# Reshaping a nanobody against a DNA alkylation repair protein

How does a binder cover exposed hydrophobic side chains when charged ones lie all around them? That is the problem posed by this largely helical site on a DNA alkylation repair protein, where methionine, phenylalanine and tryptophan share the surface with arginines and aspartates. The binder is a nanobody of 118 residues.

Target sequence: MSASLPIILTRLRRLGTQRNIAGMARFGITSKKAFGVGAGPLRLLAKNIGRDHARAHQLWKSGWLEARILAAFIDDPKLVTRRQMNAWVREFDNWAVCDGVCLHLFVKTRFAHEAAVRWCVRKAEFVKRAGFVMMAVLAVHDKEAADSVFRRYLRVIERSATDERNFVKKSVNWALRQIGKRNRRLGKEAMKVARRLAASGSSAARWVGSDAAREFAGKGIG

Starting nanobody: QVQLVESGGGLVQPGGSLRLSCAASGFTFSNYAMNWYRQVPGQGLEWVTSISSRGSTDYADSVKGRFTVSRDNPKSTVSLQMNSLKPEDTGVYYCMALGEFMGFEFHWGQGTQVTVSS

In silico complex, binder last:
């Protein structure tokens, strides 16, 4: 049964725990509006609600952390617009909402590659992170995209690896690692990028490259 | 079904040692950071230690030098070696798994009781 917004919010409040809030805060998930709902109960609630684009917008507008994640679970990727994606990404204020919305909704839209390119050049921390998160999840989930798309992403990754902000730096590294694991051809190219970054004068770039090269070497990539 | 099961708690004298273990199932263990928290009587939940998916460790000041966290990815286990135990270490110890780039993914174990009598 599709429940009203107030009923859904009441269910989220009842599912929340102080233990989860404390755990979330330790790892930088520090929303002023958080219920403390874990992934399992949240996915079950989303399954009960089903696909509902209008409800997803209502949940997003409420401002609650778990309501926004729930919005990503229940929204219909076919109905998501470019305007909606650009509006929501500007409201990302922590890595969990950023990664969760990208992984569970935005990657499934026809605007996913466009969004990756558009957002990775933005200055705002979690908009820029979202761009690289989109590259990472597309490398795994878009089985049809040509290698040339990801070669282009590798050039952007190399240019962006000097950003010292932790949540951006880690997303740049993640995108590099996921592209390198996509197939043998991209693995060779990603390893070359990783080695050039490991020799960089930038501390962030050295970490991004050294960390990726270590994983690639351990997996026989490159 | 994600499961985290802690074991190894018990009663120990001050200055003694215990080794806690947390067995994980239902997810790809090597993709998760593993954490130990404790619930101290009369206090809130306290972070104790973390070990990243790649083995990097961090410790609360109150346990540095006395506690050592480790992980065994093939066995999907994380362990906490607790030495030089003090009465203030008494509490319920919880294992927690956090997916680093997996969206909104965190999971808790049921806890194991550690009692340091004084």
């Amino acid at each position: 049964m599709s429940a009203s917004l107030p009923i859904i919010l009441t269910r989220l409040r009842r599912l929340g725990t102080q233990r989860n809030i404390a755990g979330m805060a330790r790892f930088g998930i520090t929303s002023k509006k958080a219920f403390g709902v874990g992934a399992g109960p949240l996915r079950l609630l989303a399954k009960n609600i089903g696909r509902d684009h209008a409800r997803a917008h209502q949940l997003w507008k409420s401002g609650w952390l778990e309501a926004r994640i729930l919005a990503a679970f229940i929204d219909d990727p076919k109905l998501v617009t470019r305007r909606q994606m650009n509006a929501w990404v500007r409201e990302f204020d922590n890595w969990a909402v950023c990664d969760g919305v990208c992984l569970h909704l935005f990657v499934k839209t026809r605007f996913a590659h466009e969004a990756a390119v558009r957002w990775c050049v933005r200055k705002a921390e979690f908009v820029k992170r979202a761009g690289f998160v989109m590259m990472a999840v597309l490398a795994v989930h878009d089985k049809e995209a040509a290698d040339s798309v990801f070669r282009r992403y590798l050039r952007v990754i190399e240019r962006s690896a000097t950003d010292e902000r932790n949540f951006v730096k880690k997303s740049v590294n993640w995108a590099l690692r996921q592209i390198g694991k996509r197939n043998r051809r991209l693995g060779k190219e990603a390893m070359k990028v990783a080695r050039r970054l490991a020799a960089s004068g930038s501390s962030a770039a050295r970490w991004v490259g050294s960390d990726a090269a270590r994983e690639f070497a351990g997996k026989g990539i490159g | 079904q994600v499961q985290l099961v802690e074991s190894g708690g018990g009663l120990v004298q001050p200055g003694g040692s215990l080794r806690l273990s947390c067995a994980a199932s239902g997810f790809t263990f090597s993709n998760y950071a593993m954490n130990w928290y404790r619930q101290v009587p009369g206090q809130g939940l306290e972070w104790v230690t973390s070990i990243s998916s790649r083995g990097s460790t961090d410790y609360a000041d109150s346990v540095k030098g006395r506690f050592t966290v480790s992980r065994d990815n093939p066995k999907s286990t994380v362990s906490l070696q607790m030495n030089s135990l003090k009465p203030e270490d008494t509490g319920v110890y919880y294992c927690m798994a956090l997916g680093e780039f997996m969206g909104f993914e965190f999971h808790w174990g049921q806890g194991t009781q550690v009692t340091v009598s004084s």

Every structure and binding verdict here comes from computation, not measurement. Residues are numbered sequentially along each chain, not by an antibody scheme. Each mutant is made from, and compared with, the best design so far, called the incumbent.

At the outset, the nanobody's CDR3 lays Leu98, Phe101, Phe104 and Phe106 against the target. Its CDR2 supplies salt bridges, and its framework reaches the target's Arg19, Asn20 and Arg26.

## Glu105→Trp

With Glu105→Trp in CDR3, predicted affinity is similar to the incumbent's. The glutamate only grazes the target's Ala39 and Arg43, and the tryptophan finds no stable partner. Nearby contacts are both gained and lost, but the large ring itself seems to have nothing to bury. The starting design stays.

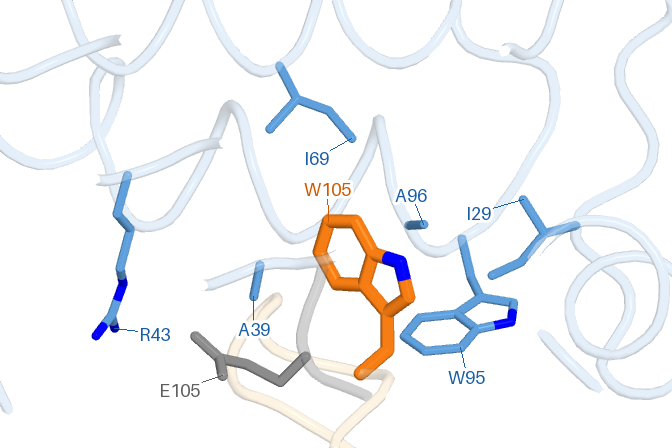
Glu105→Trp near the target's Ala39, Arg43 and Trp95, with the old side chain gray, the new one orange and target residues blue. Here and below, any dashes link polar atoms that lie close in one sampled model; the text counts only contacts that most of the models share.

## Ser50→Leu and Arg54→Lys

In silico, affinity falls sharply with this CDR2 pair, which is dropped. Ser50 sits at the edge of the target's Phe27, while Arg54 forms salt bridges with the target's Asp211 and Glu215. The mutant cannot be placed reliably on the target. Leucine may crowd Phe27, or lysine may be a poor stand-in for arginine, but the two effects cannot be separated.

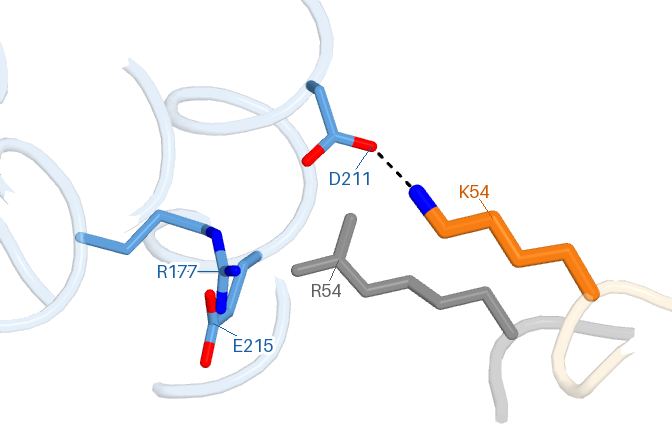
Arg54→Lys with the target's Arg177, Asp211 and Glu215.

## Asn35→Tyr

Following Asn35→Tyr in CDR1, the target is predicted to be bound less well than by the incumbent. Asn35 rests against the target's Phe27. An aromatic partner for that ring is chemically plausible, yet no dependable binding geometry emerges, perhaps because tyrosine needs more room than is available. Asn35 is retained.

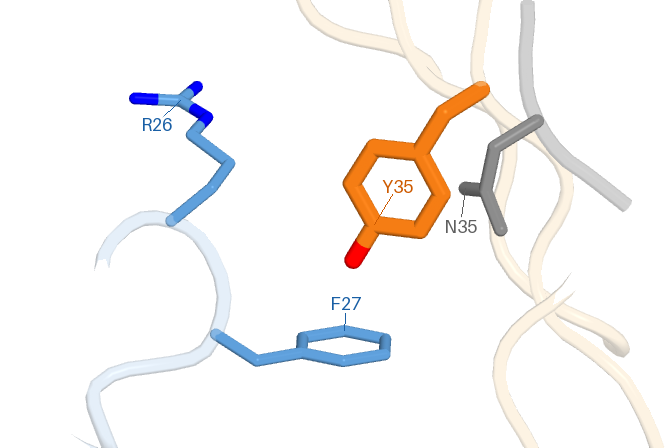
Asn35→Tyr beside the target's Arg26 and Phe27.

## Phe101→Leu and Phe104→Arg

After these CDR3 substitutions, the binder is expected to bind more loosely. In the incumbent, Phe101 lies against the target's Lys170 and Trp174, and Phe104 nestles among its Met24, Leu42, Leu65, Glu66 and Ile69. The mutant's placement is uncertain. Putting a charge in that mostly nonpolar hollow is a plausible cause, though position 101 changes too. Neither substitution is kept.

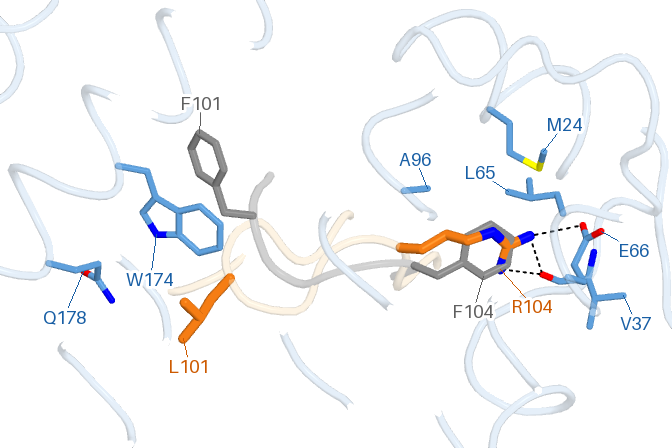
Phe101→Leu and Phe104→Arg, with target residues including Met24, Leu65, Glu66 and Trp174.

## Leu98→Ile

Benchmarked against the incumbent, this CDR3 mutant ranks about equally for predicted binding. Isoleucine touches the target's Phe27 and Trp95 just as leucine does. Moving the branch point preserves size and hydrophobicity, which apparently leaves these rings about as well covered as before. The incumbent stands.

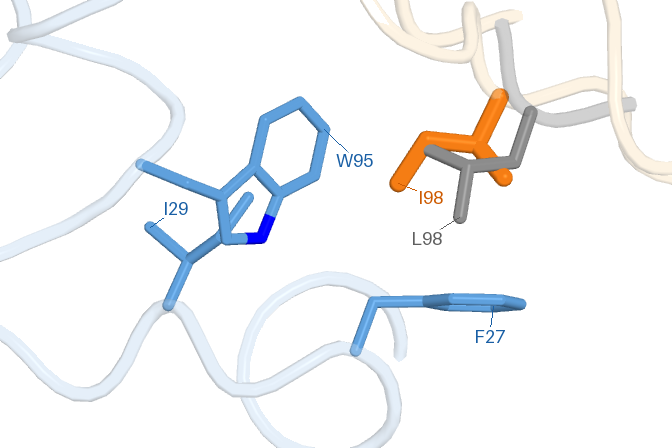
Leu98→Ile with the target's Phe27, Ile29 and Trp95.

## Phe101→Leu and Phe104→Glu

For this pair, predicted affinity is far lower than the incumbent's. Both rings are again removed, and no trustworthy complex results. The mutant differs from the earlier Phe101→Leu pair only at position 104, so glutamate appears even less welcome there than arginine. Burying a carboxylate costs hydration, and the target's Glu66 could repel it. The pair is discarded.

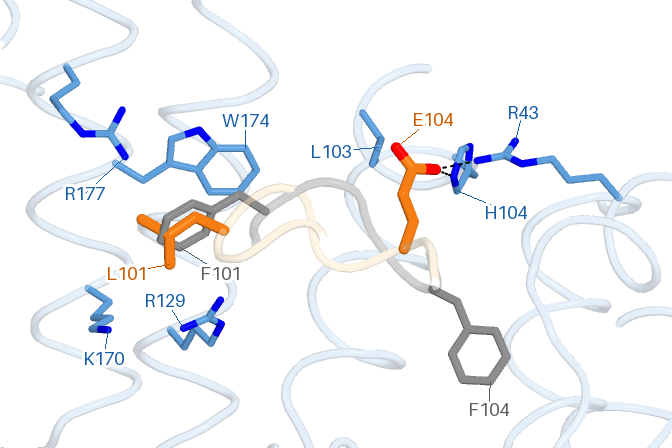
Phe101→Leu and Phe104→Glu, with target residues including Arg43, His104, Lys170 and Trp174.

## Leu98→Glu

In silico, affinity drops steeply with Leu98→Glu. Leucine's contacts with the target's Phe27 and Trp95 give way to an unresolved binding mode. This single substitution gives a clearer lesson than the pairs: a charge seems to be poorly tolerated between these aromatic rings. Leu98 stays.

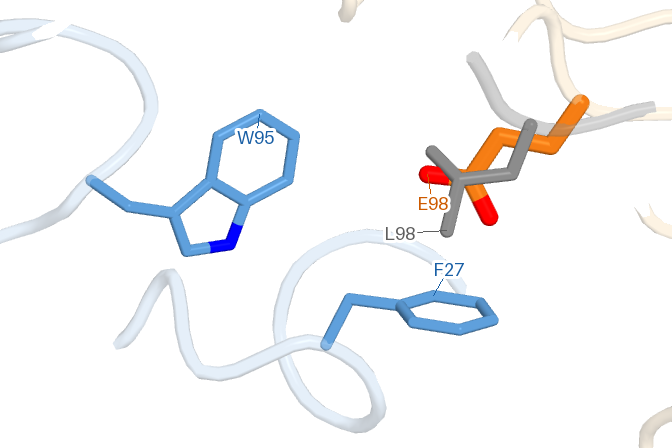
Leu98→Glu with the target's Phe27 and Trp95.

## Gly103→Lys and Phe106→Thr

Following these CDR3 substitutions, the target is expected to be bound more weakly. Gly103 passes close to the target's Trp95, Asp99 and Gly100, while Phe106 covers its Asn20, Met24 and Gly38. The mutant has no reliable modelled orientation. Lysine may be hard to accommodate, or threonine too small and polar to cover Met24. Both are set aside.

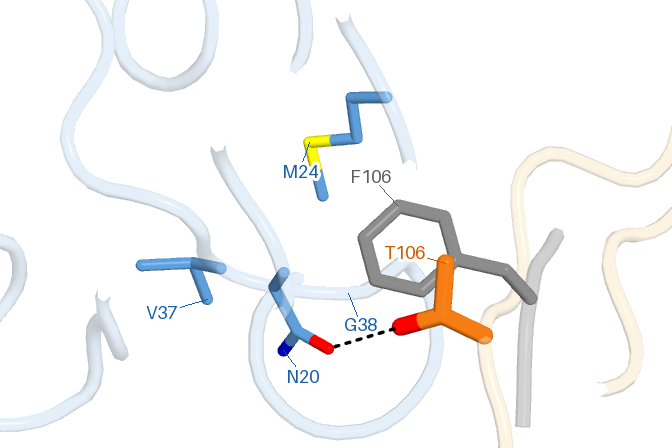
Phe106→Thr near the target's Asn20, Met24 and Gly38.

## Phe101→His

After Phe101→His, the binder is predicted to bind much as before. Histidine keeps the contact with the target's Trp174 and gives up the one with Lys170. That lost contact therefore seems to matter little, and a smaller, more polar ring serves about as well. The incumbent is unchanged.

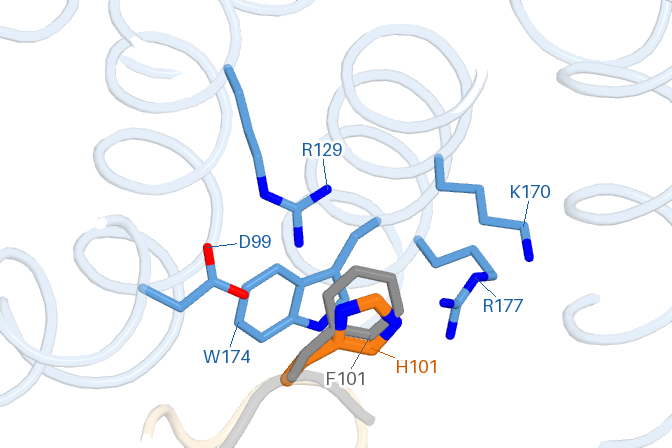
Phe101→His with the target's Lys170, Trp174 and Arg177.

## Phe101→Tyr

Set against the incumbent, Phe101→Tyr ranks level for computed binding. Tyrosine likewise meets the target's Trp174 but not Lys170, and its hydroxyl gains no hydrogen bond. The position appears indifferent to which of these rings it carries, and the substitution is not adopted.

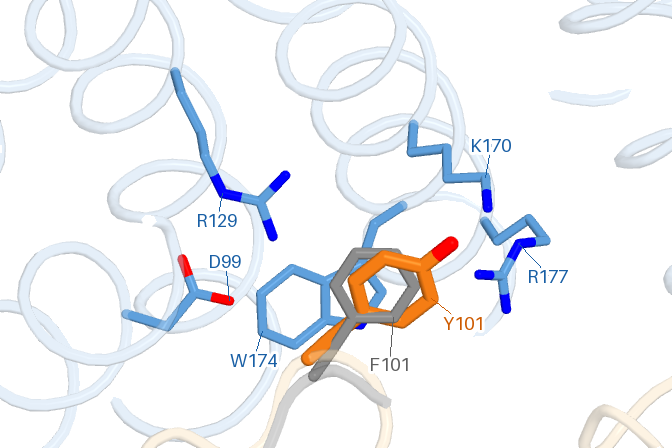
Phe101→Tyr with the target's Lys170, Trp174 and Arg177.

## Arg54→His

With Arg54→His, predicted affinity is similar. Arginine pairs with the target's Asp211 and Glu215 but also presses against its like-charged Arg177. Histidine trades all this for packing and a hydrogen bond with Asp211, so lost attraction may be offset by relieved repulsion. This tolerance casts some suspicion on Ser50→Leu in the earlier pair, although lysine was never tested alone. Arg54 remains.

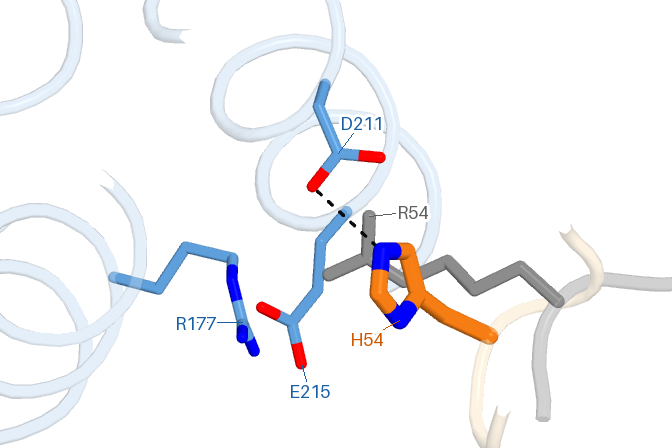
Arg54→His with the target's Arg177, Asp211 and Glu215.

## Leu98→Phe

In silico, affinity improves over the incumbent with Leu98→Phe. Phenylalanine keeps the contacts with the target's Phe27 and Trp95 and extends to Ile29. The surroundings adjust: the binder's Ala33 now touches Phe27, while its Met96 no longer does. A larger, flat hydrophobe plausibly fills this aromatic patch better than leucine or isoleucine. This mutant becomes the incumbent.

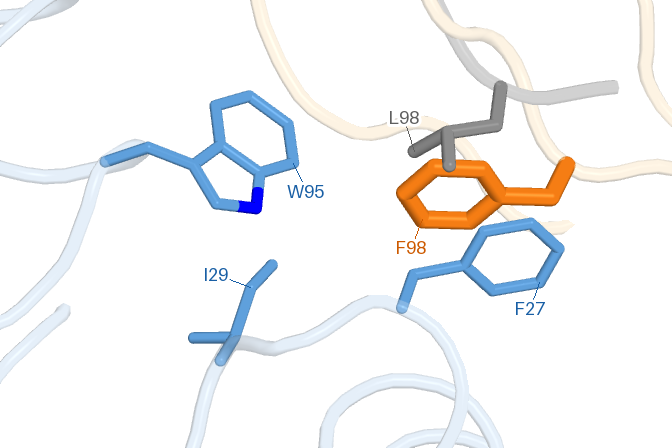
Leu98→Phe with the target's Phe27, Ile29 and Trp95.

## Met102→Gly and Phe106→Leu

Following this CDR3 pair, the target is predicted to be bound better than by the incumbent. Met102 touches the target's Leu103 and makes a backbone hydrogen bond to Arg43, whereas glycine bonds through its backbone to the target's Asp99. Leu106 keeps the target's Asn20 and Gly23 but releases Met24 and Gly38, and the binder's Phe98 now reaches Met24. Smaller side chains may let the loop settle differently, though neither can be credited alone. Both are carried forward.

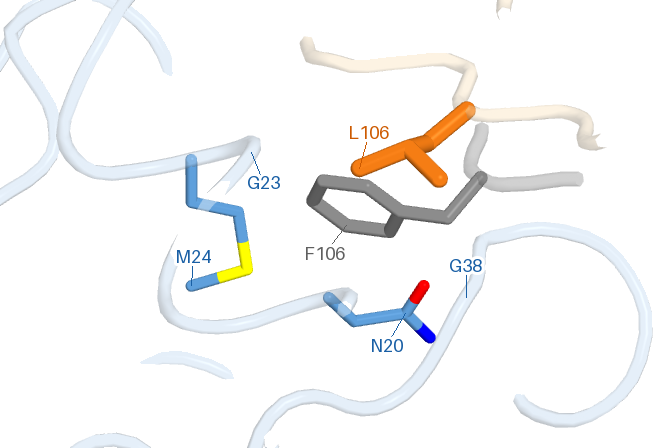
Phe106→Leu with the target's Asn20, Gly23, Met24 and Gly38.

## Ser50→Thr and Phe98→Asn

After these substitutions, the binder is expected to bind less tightly. Thr50 gains contact with the target's Phe27, but Asn98 touches only Phe27, abandoning Met24, Ile29 and Trp95. The lost hydrophobic cover is the likelier cause, given the other results at position 98, although threonine may contribute. The incumbent keeps Ser50 and Phe98.

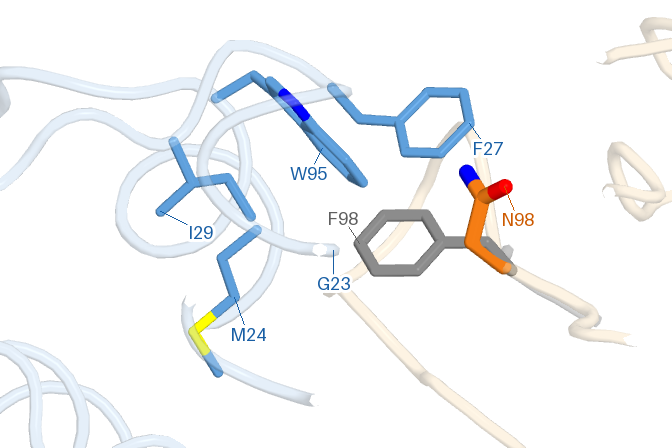
Phe98→Asn with the target's Met24, Phe27, Ile29 and Trp95.

## Phe101→Gly and Phe104→Pro

Compared with the incumbent, this mutant ranks higher for predicted binding. Gly101 leaves the target's Lys170 and Trp174 and only brushes its Arg43, Leu103 and His104. Pro104 preserves phenylalanine's current contacts with the target's Met24 and Ile29, loses Ile69 and Ala96, and adds a backbone-to-backbone hydrogen bond with Ala39. The binder's Glu100 now leans on Trp95, and its Gly102 bonds to the target's His104, while Phe98 lets go of Met24 and Ile29.

Glycine's freedom and proline's rigidity may together reseat the loop. Unlike arginine or glutamate, proline also keeps position 104 nonpolar. The pair, whose separate effects are unknown, enters the incumbent.

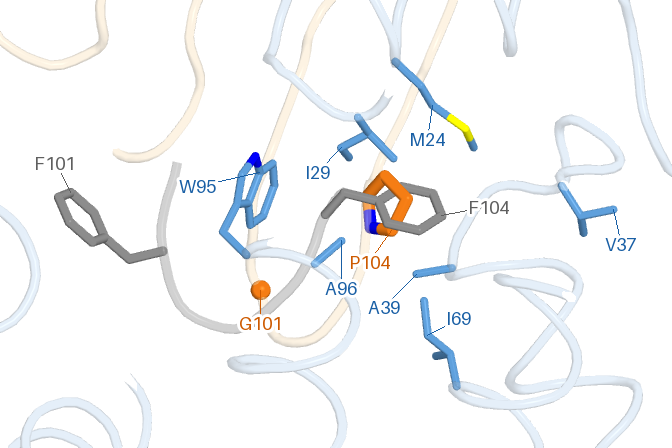
Phe101→Gly and Phe104→Pro, with target residues including Met24, Ile29, Ala39 and Trp95.

## Gly99→Lys and Gly103→Leu

With these CDR3 substitutions, predicted affinity is about the same as the incumbent's. Gly99 has no steady partner, and lysine merely skims the target's Trp95. Leu103 reaches well beyond glycine, to the target's Ala39, Ile69, Phe73, Gly100 and His104. Meanwhile the binder's Glu100 loses Trp95, Pro104 loses Met24, and Gly102 switches its hydrogen bond back to Asp99. Gains and losses may cancel, and the incumbent stays.

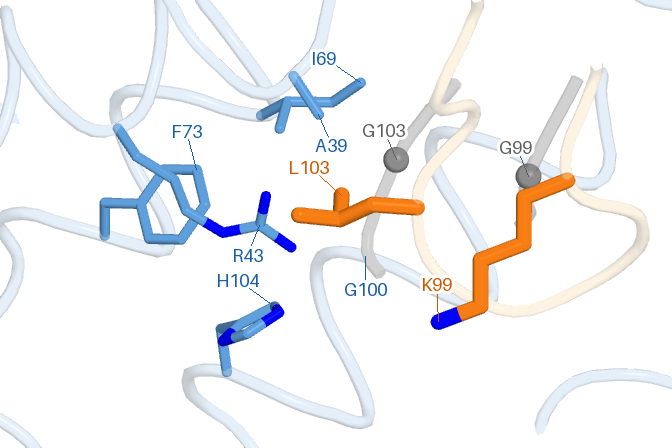
Gly99→Lys and Gly103→Leu, with target residues including Ala39, Ile69, Phe73 and His104.

## The resulting design

The best design carries Leu98→Phe, Phe101→Gly, Met102→Gly, Phe104→Pro and Phe106→Leu, all in CDR3. Its predicted binding is far better than that of the starting nanobody, and its interface is modelled with confidence.

Final sequence: QVQLVESGGGLVQPGGSLRLSCAASGFTFSNYAMNWYRQVPGQGLEWVTSISSRGSTDYADSVKGRFTVSRDNPKSTVSLQMNSLKPEDTGVYYCMAFGEGGGPELHWGQGTQVTVSS

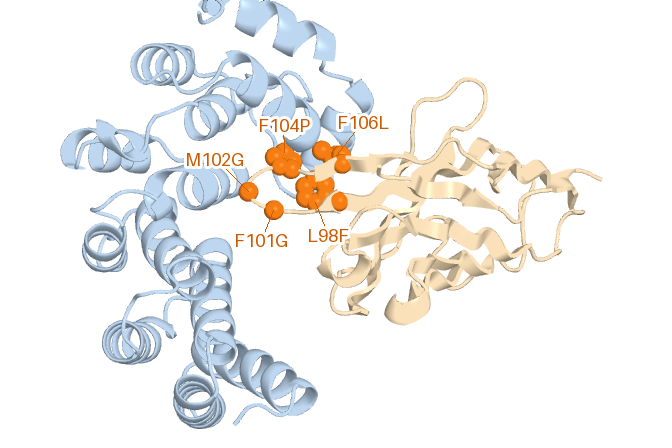
The final complex, with the target pale blue, the binder pale orange and the side chains that differ from the start as orange spheres.

## What this target wants from a binder

The predictions favor hydrophobic cover for the target's Met24, Phe27, Ile29 and Trp95. The clearest preference is at binder position 98, where phenylalanine is best of the residues tried, aliphatic side chains serve, and polar or charged ones accompany losses. Nonpolar residues also suit positions 104 and 106. Proline and leucine are favored there, each in combination with a nearby glycine, in a loop that hydrogen-bonds through its backbone to the target's Ala39 and His104.

Around this core, the modelled salt bridges join binder Arg54 to target Asp211, Asp58 to Arg26, and Glu105 to Arg43, though histidine does about as well at position 54. The framework's Leu45, Trp47 and Trp108, never varied, lie against the target's Arg19, Asn20 and Arg26.

The predictions argue against charge at positions 98 and 104, against tyrosine at 35 and, less certainly, against enlarging Ser50. Bulk alone earns little: tryptophan at 105 brings no predicted gain, and the ring at 101 can be dispensed with once the loop is reshaped.